# Side-chain changes in a minibinder against nickel superoxide dismutase

The target is nickel superoxide dismutase.

Target sequence: MMYKLLLLLNTILPAKSVWAHCDIPCGIYTAEPALTAAKTVVKMVEKIEALPQDAPRSMQTRNSFVRMVQVKEEHAQICKEQLLILWTDYFKPEHLEMFPNLHETFWKAAKLCSKNKQEVSKEAAQELLQAVEGIAEMFLKAEAAKKT

Starting binder: GDSEYIGRLTSLYLGRKQPRYAYDFEEFFEENAHLFSEDMSDEEFLRLMRRFFRRYGSRRAFRRFVRNYRNV

Co-folded model of the target and the binder:
């Protein structure tokens, strides 16, 4: 109950503006939004590549292409934003001992988000998902190290 | 335990910050339906998409759309 109440309060209050009522650290971090966004990018690339390739394309195919590209670009951007939150707000300098390549890993993942916004490529989408899965594993290891 | 619930709530929070393209193409198509035809060429379609991206996007977004449309 208290856990769900804290999540609700975070949703009601602006994330950027935490005033006085946050004497306890308000950040609840997870890798799930980045993972979901990366999986959505992969799914959209698969759907786009499966569209009929008749020339000229039908209006139905054109409509599907526009919509699927929009979703792919949105989720590539969402993924990048979620990775930046983890990178800049969750991970601290002391994590460099556990993860010597922390910054390189995040930087490469952010570049893969940008690449997937630019391209429709199954290889690029799968590279993004693998990079985000690696970051999710780092997050879980960092959480496990917070033993009581 | 509730990692799926936390992820869903975080996604809802982020979604409130990211509503950009939700019905833009549907609205453009509906408002301009007379400009679209079943037999139009791909080049004719791409010229209309330039108008779409000028109104709802950017020149950069249009160029990547064209590249991807032609290469997929």
């Amino acid at each position: 109950m208290m856990y769900k109440l804290l999540l609700l309060l975070n949703t009601i209050l602006p994330a950027k503006s935490v005033w006085a009522h946050c004497d306890i650290p308000c950040g609840i971090y997870t890798a799930e939004p980045a993972l979901t966004a990366a999986k959505t990018v992969v799914k959209m690339v698969e759907k786009i590549e499966a569209l009929p390739q008749d020339a000229p394309r039908s209006m139905q195919t054109r409509n599907s292409f526009v919509r699927m590209v929009q979703v792919k670009e949105e989720h590539a951007q969402i993924c990048k934003e979620q990775l930046l939150i983890l990178w800049t707000d969750y991970f601290k300098p002391e994590h460099l001992e556990m993860f010597p390549n922390l910054h390189e890993t995040f930087w490469k993942a952010a570049k893969l988000c940008s690449k997937n916004k630019q391209e429709v490529s199954k290889e690029a989408a799968q590279e993004l998902l693998q990079a985000v899965e690696g970051i999710a594993e780092m997050f879980l290891k960092a959480e496990a190290a917070k033993k009581t | 335990g509730d990692s799926e619930y936390i992820g869903r709530l975080t996604s809802l929070y982020l979604g409130r910050k990211q509503p950009r393209y939700a019905y833009d193409f549907e609205e453009f198509f509906e408002e301009n339906a007379h400009l679209f035809s079943e037999d139009m060429s791909d080049e004719e379609f791409l010229r209309l998409m330039r108008r779409f991206f000028r109104r709802y996007g950017s020149r950069r977004a249009f160029r990547r759309f064209v590249r991807n449309y032609r290469n997929v």

Nothing here was measured in a laboratory: all structures and outcomes are computational predictions.

## Helix 1

The F25Y candidate is predicted to bind more tightly than the starting design, the initial reference. Phe25, in binder helix 1, rests against target Asn63 and Val66. Tyrosine keeps both contacts and adds a hydrogen bond to Asn63, plausibly a better match for a patch that is part polar and part hydrophobic. The pose shifts, costing binder Ser41 its backbone hydrogen bond to target Arg62 and binder Asp42 its contact with target Pro56. F25Y is carried forward.

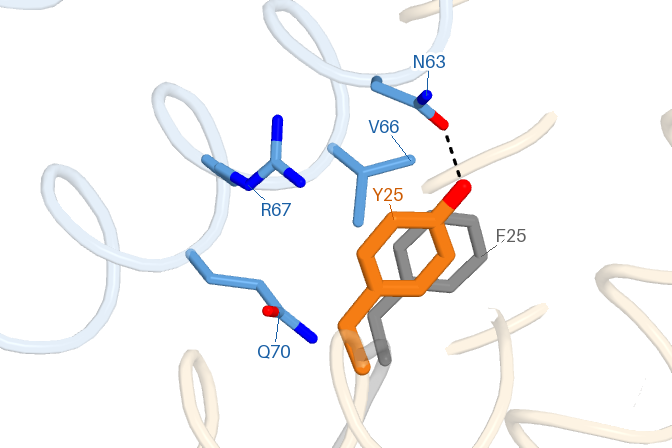
F25Y beside target Asn63, Val66, Arg67 and Gln70, with the old side chain gray, the new one orange and target residues blue. Each close-up shows one of several predicted models, with close polar atoms joined by dashes; some don't hold up in repeat predictions, and the text doesn't count them.

## Helices 2 and 3 and the loop preceding them

Next to the reference, the N68Y candidate is expected to bind worse. Asn68, in binder helix 3, hydrogen bonds to the backbone of target Gln118 and lies against Val120. Tyrosine reaches further, touching target Phe65, Val69 and Gln118 through Val120, and hydrogen bonding to the backbone from Lys117 through Glu119. These added contacts do not explain the loss, although the shifted pose may mean that the ring is awkward to accommodate. Asn68 stays.

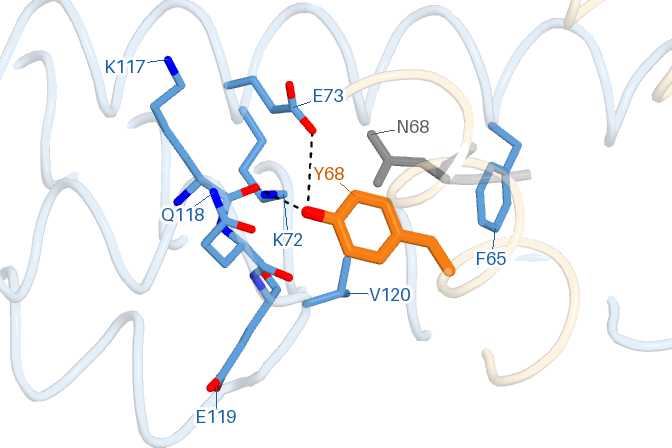
N68Y with target Phe65, Lys72, Glu73 and Lys117 through Val120.

For Y69L, the predicted strength of binding shrinks sharply. Binder Tyr69, also in helix 3, sits against target Arg57, Arg62 and Phe65, hydrogen bonding to Arg62 and, through its backbone, to Arg57. The leucine candidate yields no reliable complex and is discarded. A short aliphatic side chain probably cannot replace a broad ring among these arginine and aromatic neighbours.

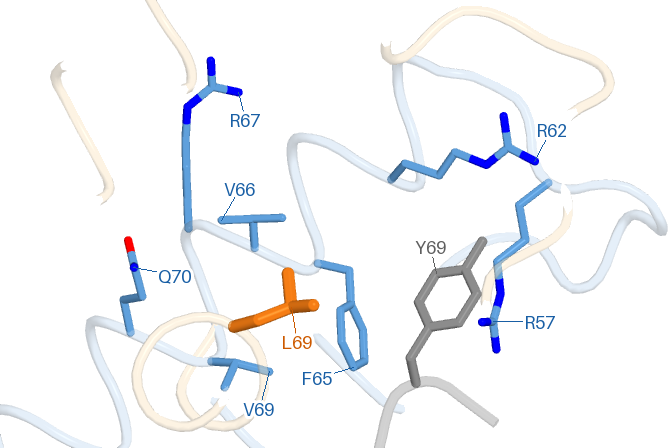
Y69L overlaid on the reference pose, with target Arg57, Arg62, Phe65 and Val66.

The computed verdict on S37F is much weaker binding. Ser37, in the binder loop before helix 2, only grazes target Met59. Phenylalanine might seem a natural partner for methionine, but the model cannot place this candidate with confidence. So faint an original contact explains little; the bulky ring may instead disturb the loop's shape. Serine is retained.

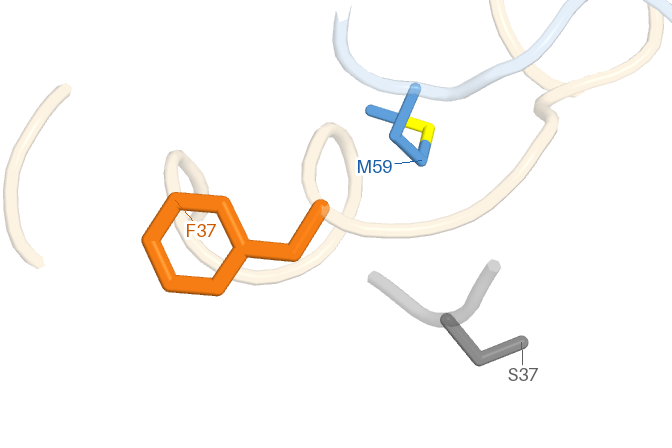
S37F superimposed on the reference pose near target Met59.

The predicted consequence of F45P for complex formation is a large loss. Phe45, in binder helix 2, covers target Met59 and Arg62, and no dependable pose emerges with proline. Proline removes the aromatic surface and also lacks the backbone NH that a helix needs, so lost packing and a distorted helix could both contribute. The change is dropped.

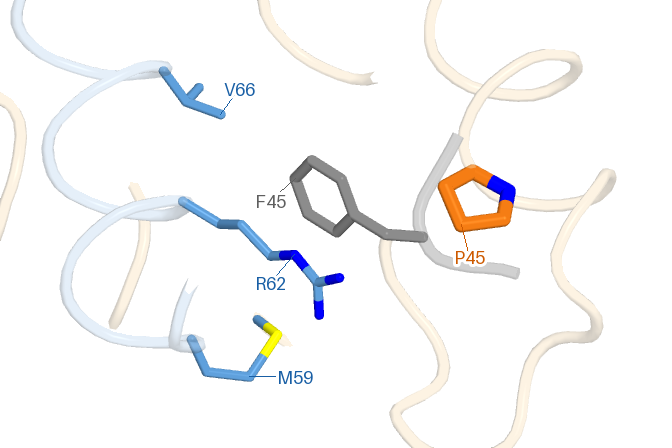
F45P placed on the reference pose, with target Met59, Arg62 and Val66.

The Y69F candidate is predicted to bind far less tightly than the reference. Phenylalanine preserves the ring that binder Tyr69 sets against target Arg57, Arg62 and Phe65, removing only the hydroxyl that can hydrogen bond to Arg62. Even so, the binder's placement becomes uncertain. A plain benzene ring appears insufficient here, perhaps for want of size or polarity, and tyrosine stays.

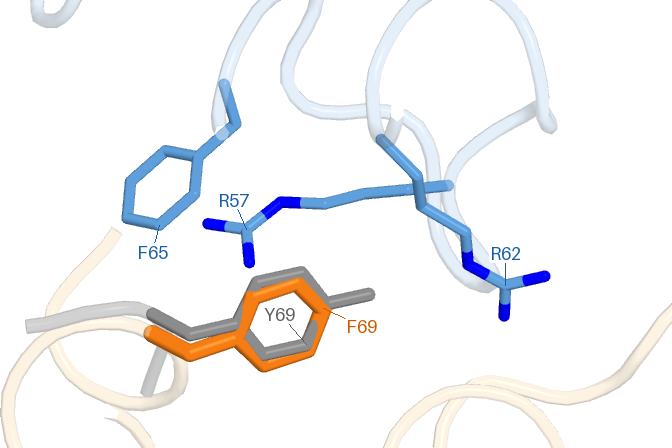
Y69F overlaid on the reference pose among target Arg57, Arg62 and Phe65.

Compared with the reference, Y69M is expected to bind much worse. Methionine is long and flexible, but offers neither the flat face nor the polar tip that binder Tyr69 presents to target Arg57, Arg62 and Phe65. No credible complex results, and the change is set aside. Together with leucine and phenylalanine, it suggests that hydrophobicity alone does not satisfy this site.

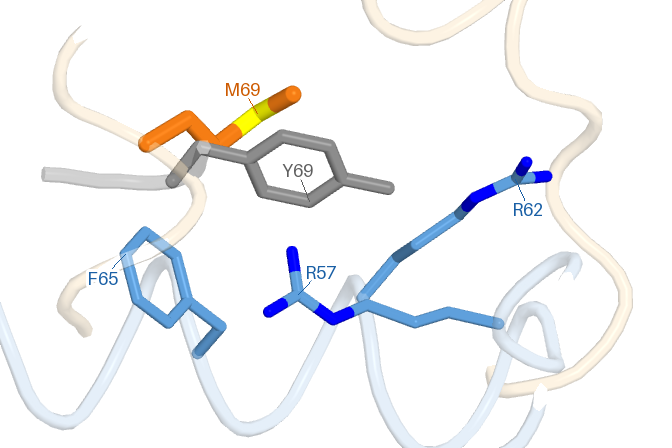
Y69M superimposed on the reference pose, with target Arg57, Arg62 and Phe65.

With N68Q, the modelled strength of binding grows. One extra methylene lets the binder's amide exchange its hydrogen bond to the target Gln118 backbone for bonds to Lys72 and Glu73, while lying along Gln118, Glu119 and Val120. An amide both donates and accepts hydrogen bonds, which likely suits this oppositely charged pair, and it is slimmer than the tyrosine tried earlier. In the adjusted pose, binder Arg67 also hydrogen bonds to target Gln118. The reference now carries F25Y + N68Q.

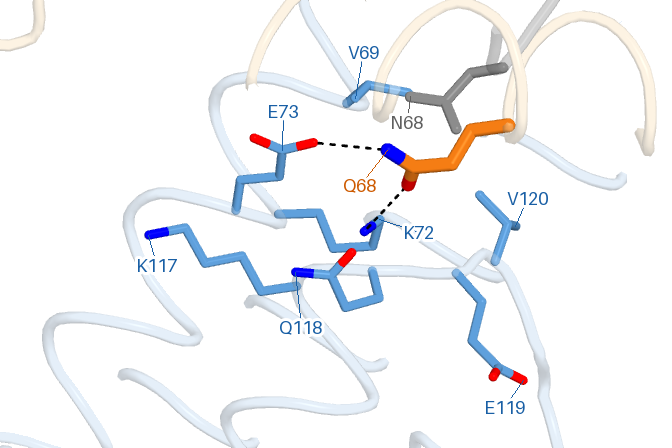
N68Q with target Lys72, Glu73, Gln118, Glu119 and Val120.

For F52Q, the computed verdict is greatly worsened binding. Neither phenylalanine nor glutamine at this position in binder helix 2 touches the target consistently, so the effect is probably indirect. The pose moves: binder Tyr25 loses its hold on target Asn63, and binder Glu38 its hydrogen bond to the target Met59 backbone, although the Ser41 and Asp42 contacts lost earlier return. Phe52 may support the binder's own helical packing, and it is kept.

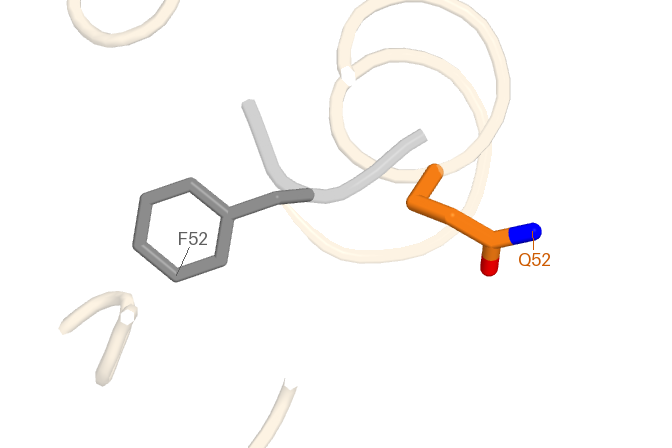
F52Q with the old binder overlaid on the new pose and no target residue near enough to draw.

## The N-terminal region and the loops

The predicted effect of Y13I + A22Y on complex formation is negligible. Binder loop residue Tyr13 has no stable partner on the target, and isoleucine merely brushes Glu81. In helix 1, the backbone hydrogen bond from Ala22 to target Gln70 gives way to tyrosine packing on target Arg67, while the shifted pose separates binder Phe29 from target Asn63. Gains and losses may cancel, but the two changes cannot be judged separately. Neither is adopted.

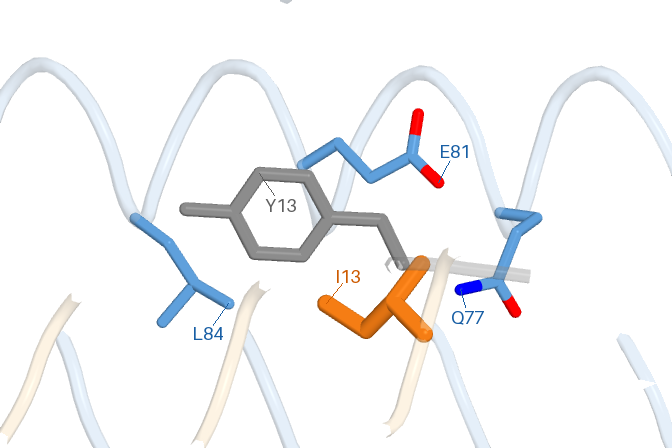
Y13I near target Gln77, Glu81 and Leu84, with the old binder overlaid on the new pose.

The Q18V candidate is expected to bind about as tightly as the reference. Binder loop residue Gln18 hydrogen bonds to target Glu81 in the starting design, but has no lasting contact in the current reference, and valine makes none either. Despite some movement of the pose, the polarity of this side chain seems to matter little. Gln18 remains.

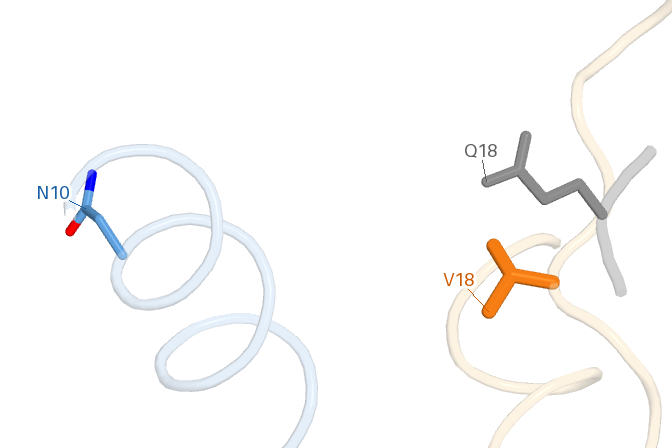
Q18V near target Asn10.

Next to the reference, Y5F + M40R is predicted to bind far worse. Both positions lie in binder loops, and the candidate docks differently. Tyr5 scarcely reaches target Ile24, whereas Phe5 lies on target Arg62, Asn63 and Val66, a surface otherwise used by the binder's helices. Arg40 keeps the backbone hydrogen bond to target Arg62 but loses methionine's packing on target Met59. Placing a positive charge near Arg62 may be unfavorable, though neither change is isolated. Both are discarded.

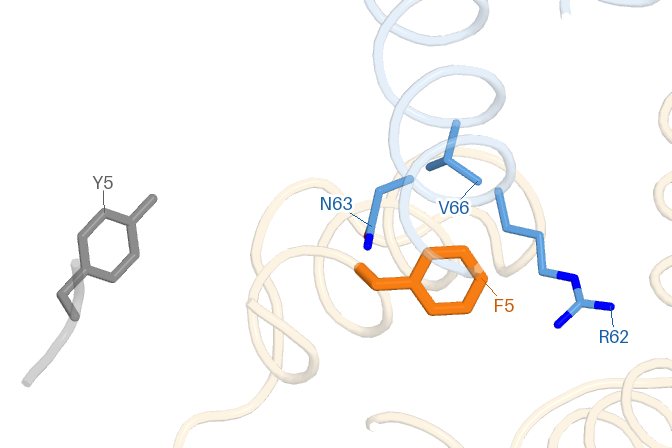
Y5F against target Arg62, Asn63 and Val66, with the old binder superimposed on the new pose.

For E38K, the computed strength of binding falls steeply. Glu38, in the binder loop before helix 2, hydrogen bonds to the backbone of target Met59, near the start of a target helix. With lysine, the predicted complex is unreliable. Lysine cannot accept a hydrogen bond as a carboxylate does, and its charge may be repelled by nearby target Arg57 and Arg62. Glutamate stays.

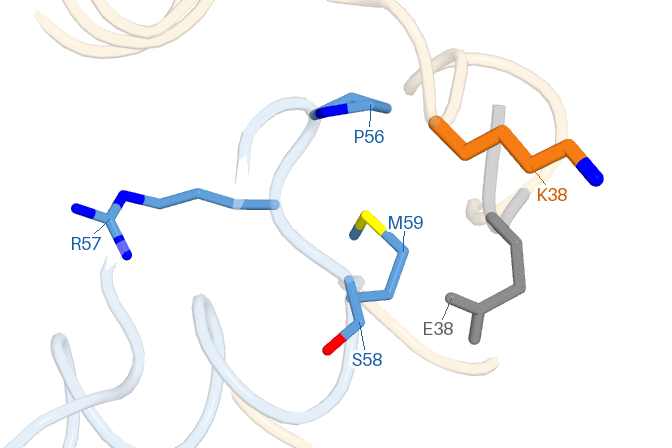
E38K beside target Pro56, Arg57, Ser58 and Met59.

## Helices 1 and 3 and the N-terminal loop

The modelled verdict on Y69W is essentially steady binding. Like tyrosine, the binder's tryptophan lies against target Arg57, Arg62 and Phe65 and keeps the backbone hydrogen bond to Arg57, but it makes no hydrogen bond to Arg62. That bond is therefore apparently dispensable when a larger ring fills the site. As the pose adjusts, binder Ser41 and Asp42 gain contacts along target Pro56 to Arg62, perhaps compensating, while binder Val72 loses its backbone bond to target Arg57. The reference keeps Tyr69.

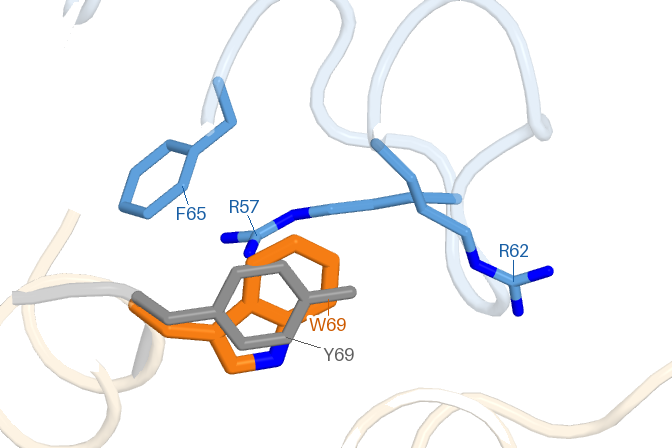
Y69W among target Arg57, Arg62 and Phe65.

The predicted consequence of Y13E + Y21K for complex formation is a gain. Binder position 13 has no persistent target contact as either tyrosine or glutamate. In helix 1, Tyr21 packs against target Gln70 and hydrogen bonds to it through the backbone, whereas lysine only skims Gln70 and Glu74. These contacts do not account for the improvement. Attraction between lysine and Glu74, or the shift in pose, might contribute, but neither change can be credited alone. Both join the reference.

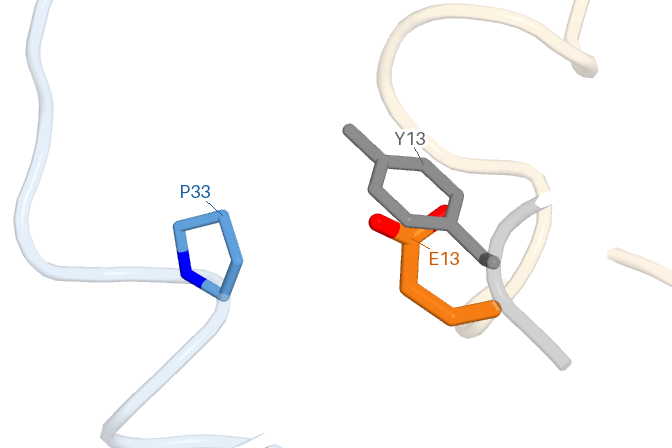
Y13E near target Pro33, with the old binder overlaid on the new pose.

The E26Y candidate is expected to bind about as tightly as the reference. Glu26, in binder helix 1, forms a salt bridge with target Arg67, and tyrosine packs against that arginine instead. The pose shifts, and binder Lys21 gains a backbone hydrogen bond to target Gln70. Arginine's charged, flat head group seems to accept either an acid or an aromatic partner. Glu26 is retained.

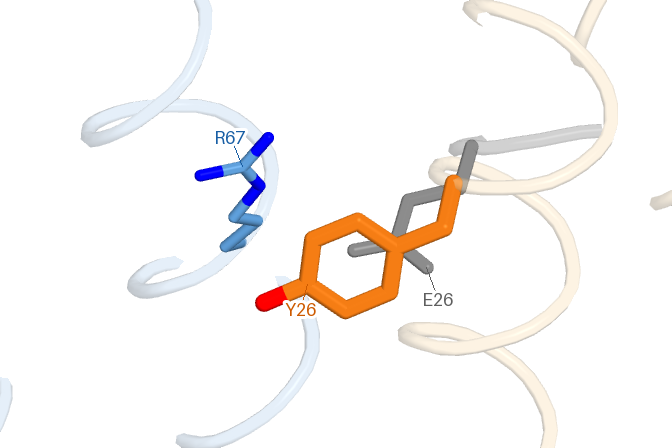
E26Y beside target Arg67.

Relative to the reference, Q68A is predicted to bind worse. Truncating binder Gln68 removes its hydrogen bonds to target Lys72 and Glu73 and its packing along Gln118 to Val120, leaving alanine touching only target Phe65. In the shifted pose, binder Arg64 and Arg67 lose contacts with target Lys117 and Gln118, and binder Phe29 leaves target Asn63. New contacts from binder Ser41, Asp42 and Val72 apparently do not compensate. This supports a role for glutamine's reach and polar tip, and Gln68 stays.

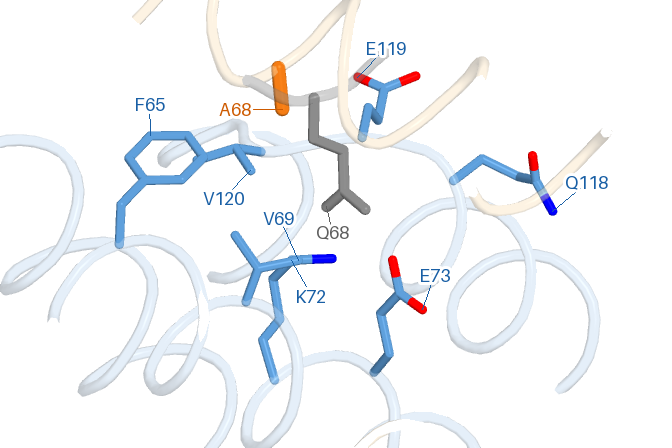
Q68A with target Phe65, Lys72, Glu73 and Gln118 through Val120.

## The resulting interface

The best design carries Y13E + Y21K + F25Y + N68Q. Its complex is modelled with confidence, and its predicted binding is far better than that of the starting design.

Final binder: GDSEYIGRLTSLELGRKQPRKAYDYEEFFEENAHLFSEDMSDEEFLRLMRRFFRRYGSRRAFRRFVRQYRNV

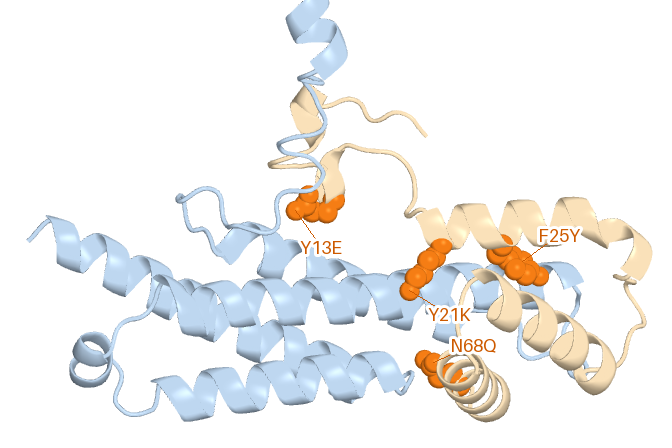
The whole final complex, with the target pale blue, the binder pale orange and the side chains that differ from the start as orange spheres.

The predictions favor a binder that covers the target helix from Met59 to Glu73 with aromatic and hydrophobic side chains, supported by well-placed polar groups. Binder position 69 needs a large aromatic bearing a polar atom, tyrosine or tryptophan, against target Arg57, Arg62 and Phe65. Position 25 prefers tyrosine to phenylalanine at target Asn63 and Val66. Position 68 does best with glutamine, which reaches target Lys72 and Glu73.

Around target Met59 and Arg62, the predictions favor keeping binder Glu38, Met40 and Phe45, although Met40 is changed only in a pair. Binder Asp42 and Arg64 form modelled salt bridges with target Arg62 and Glu73, but their importance is untested. Binder Phe52, which touches target Gln70 in the final model, is also worth preserving. Positions 18 and 26 tolerate the alternatives tried, and Glu13 and Lys21 are supported only together.

The predictions argue against leucine, methionine or phenylalanine at binder position 69, tyrosine or alanine at 68, and glutamine at 52. They also disfavor proline in helix 2 and, in the loop facing target Met59, a bulky ring at 37 or a reversed charge at 38.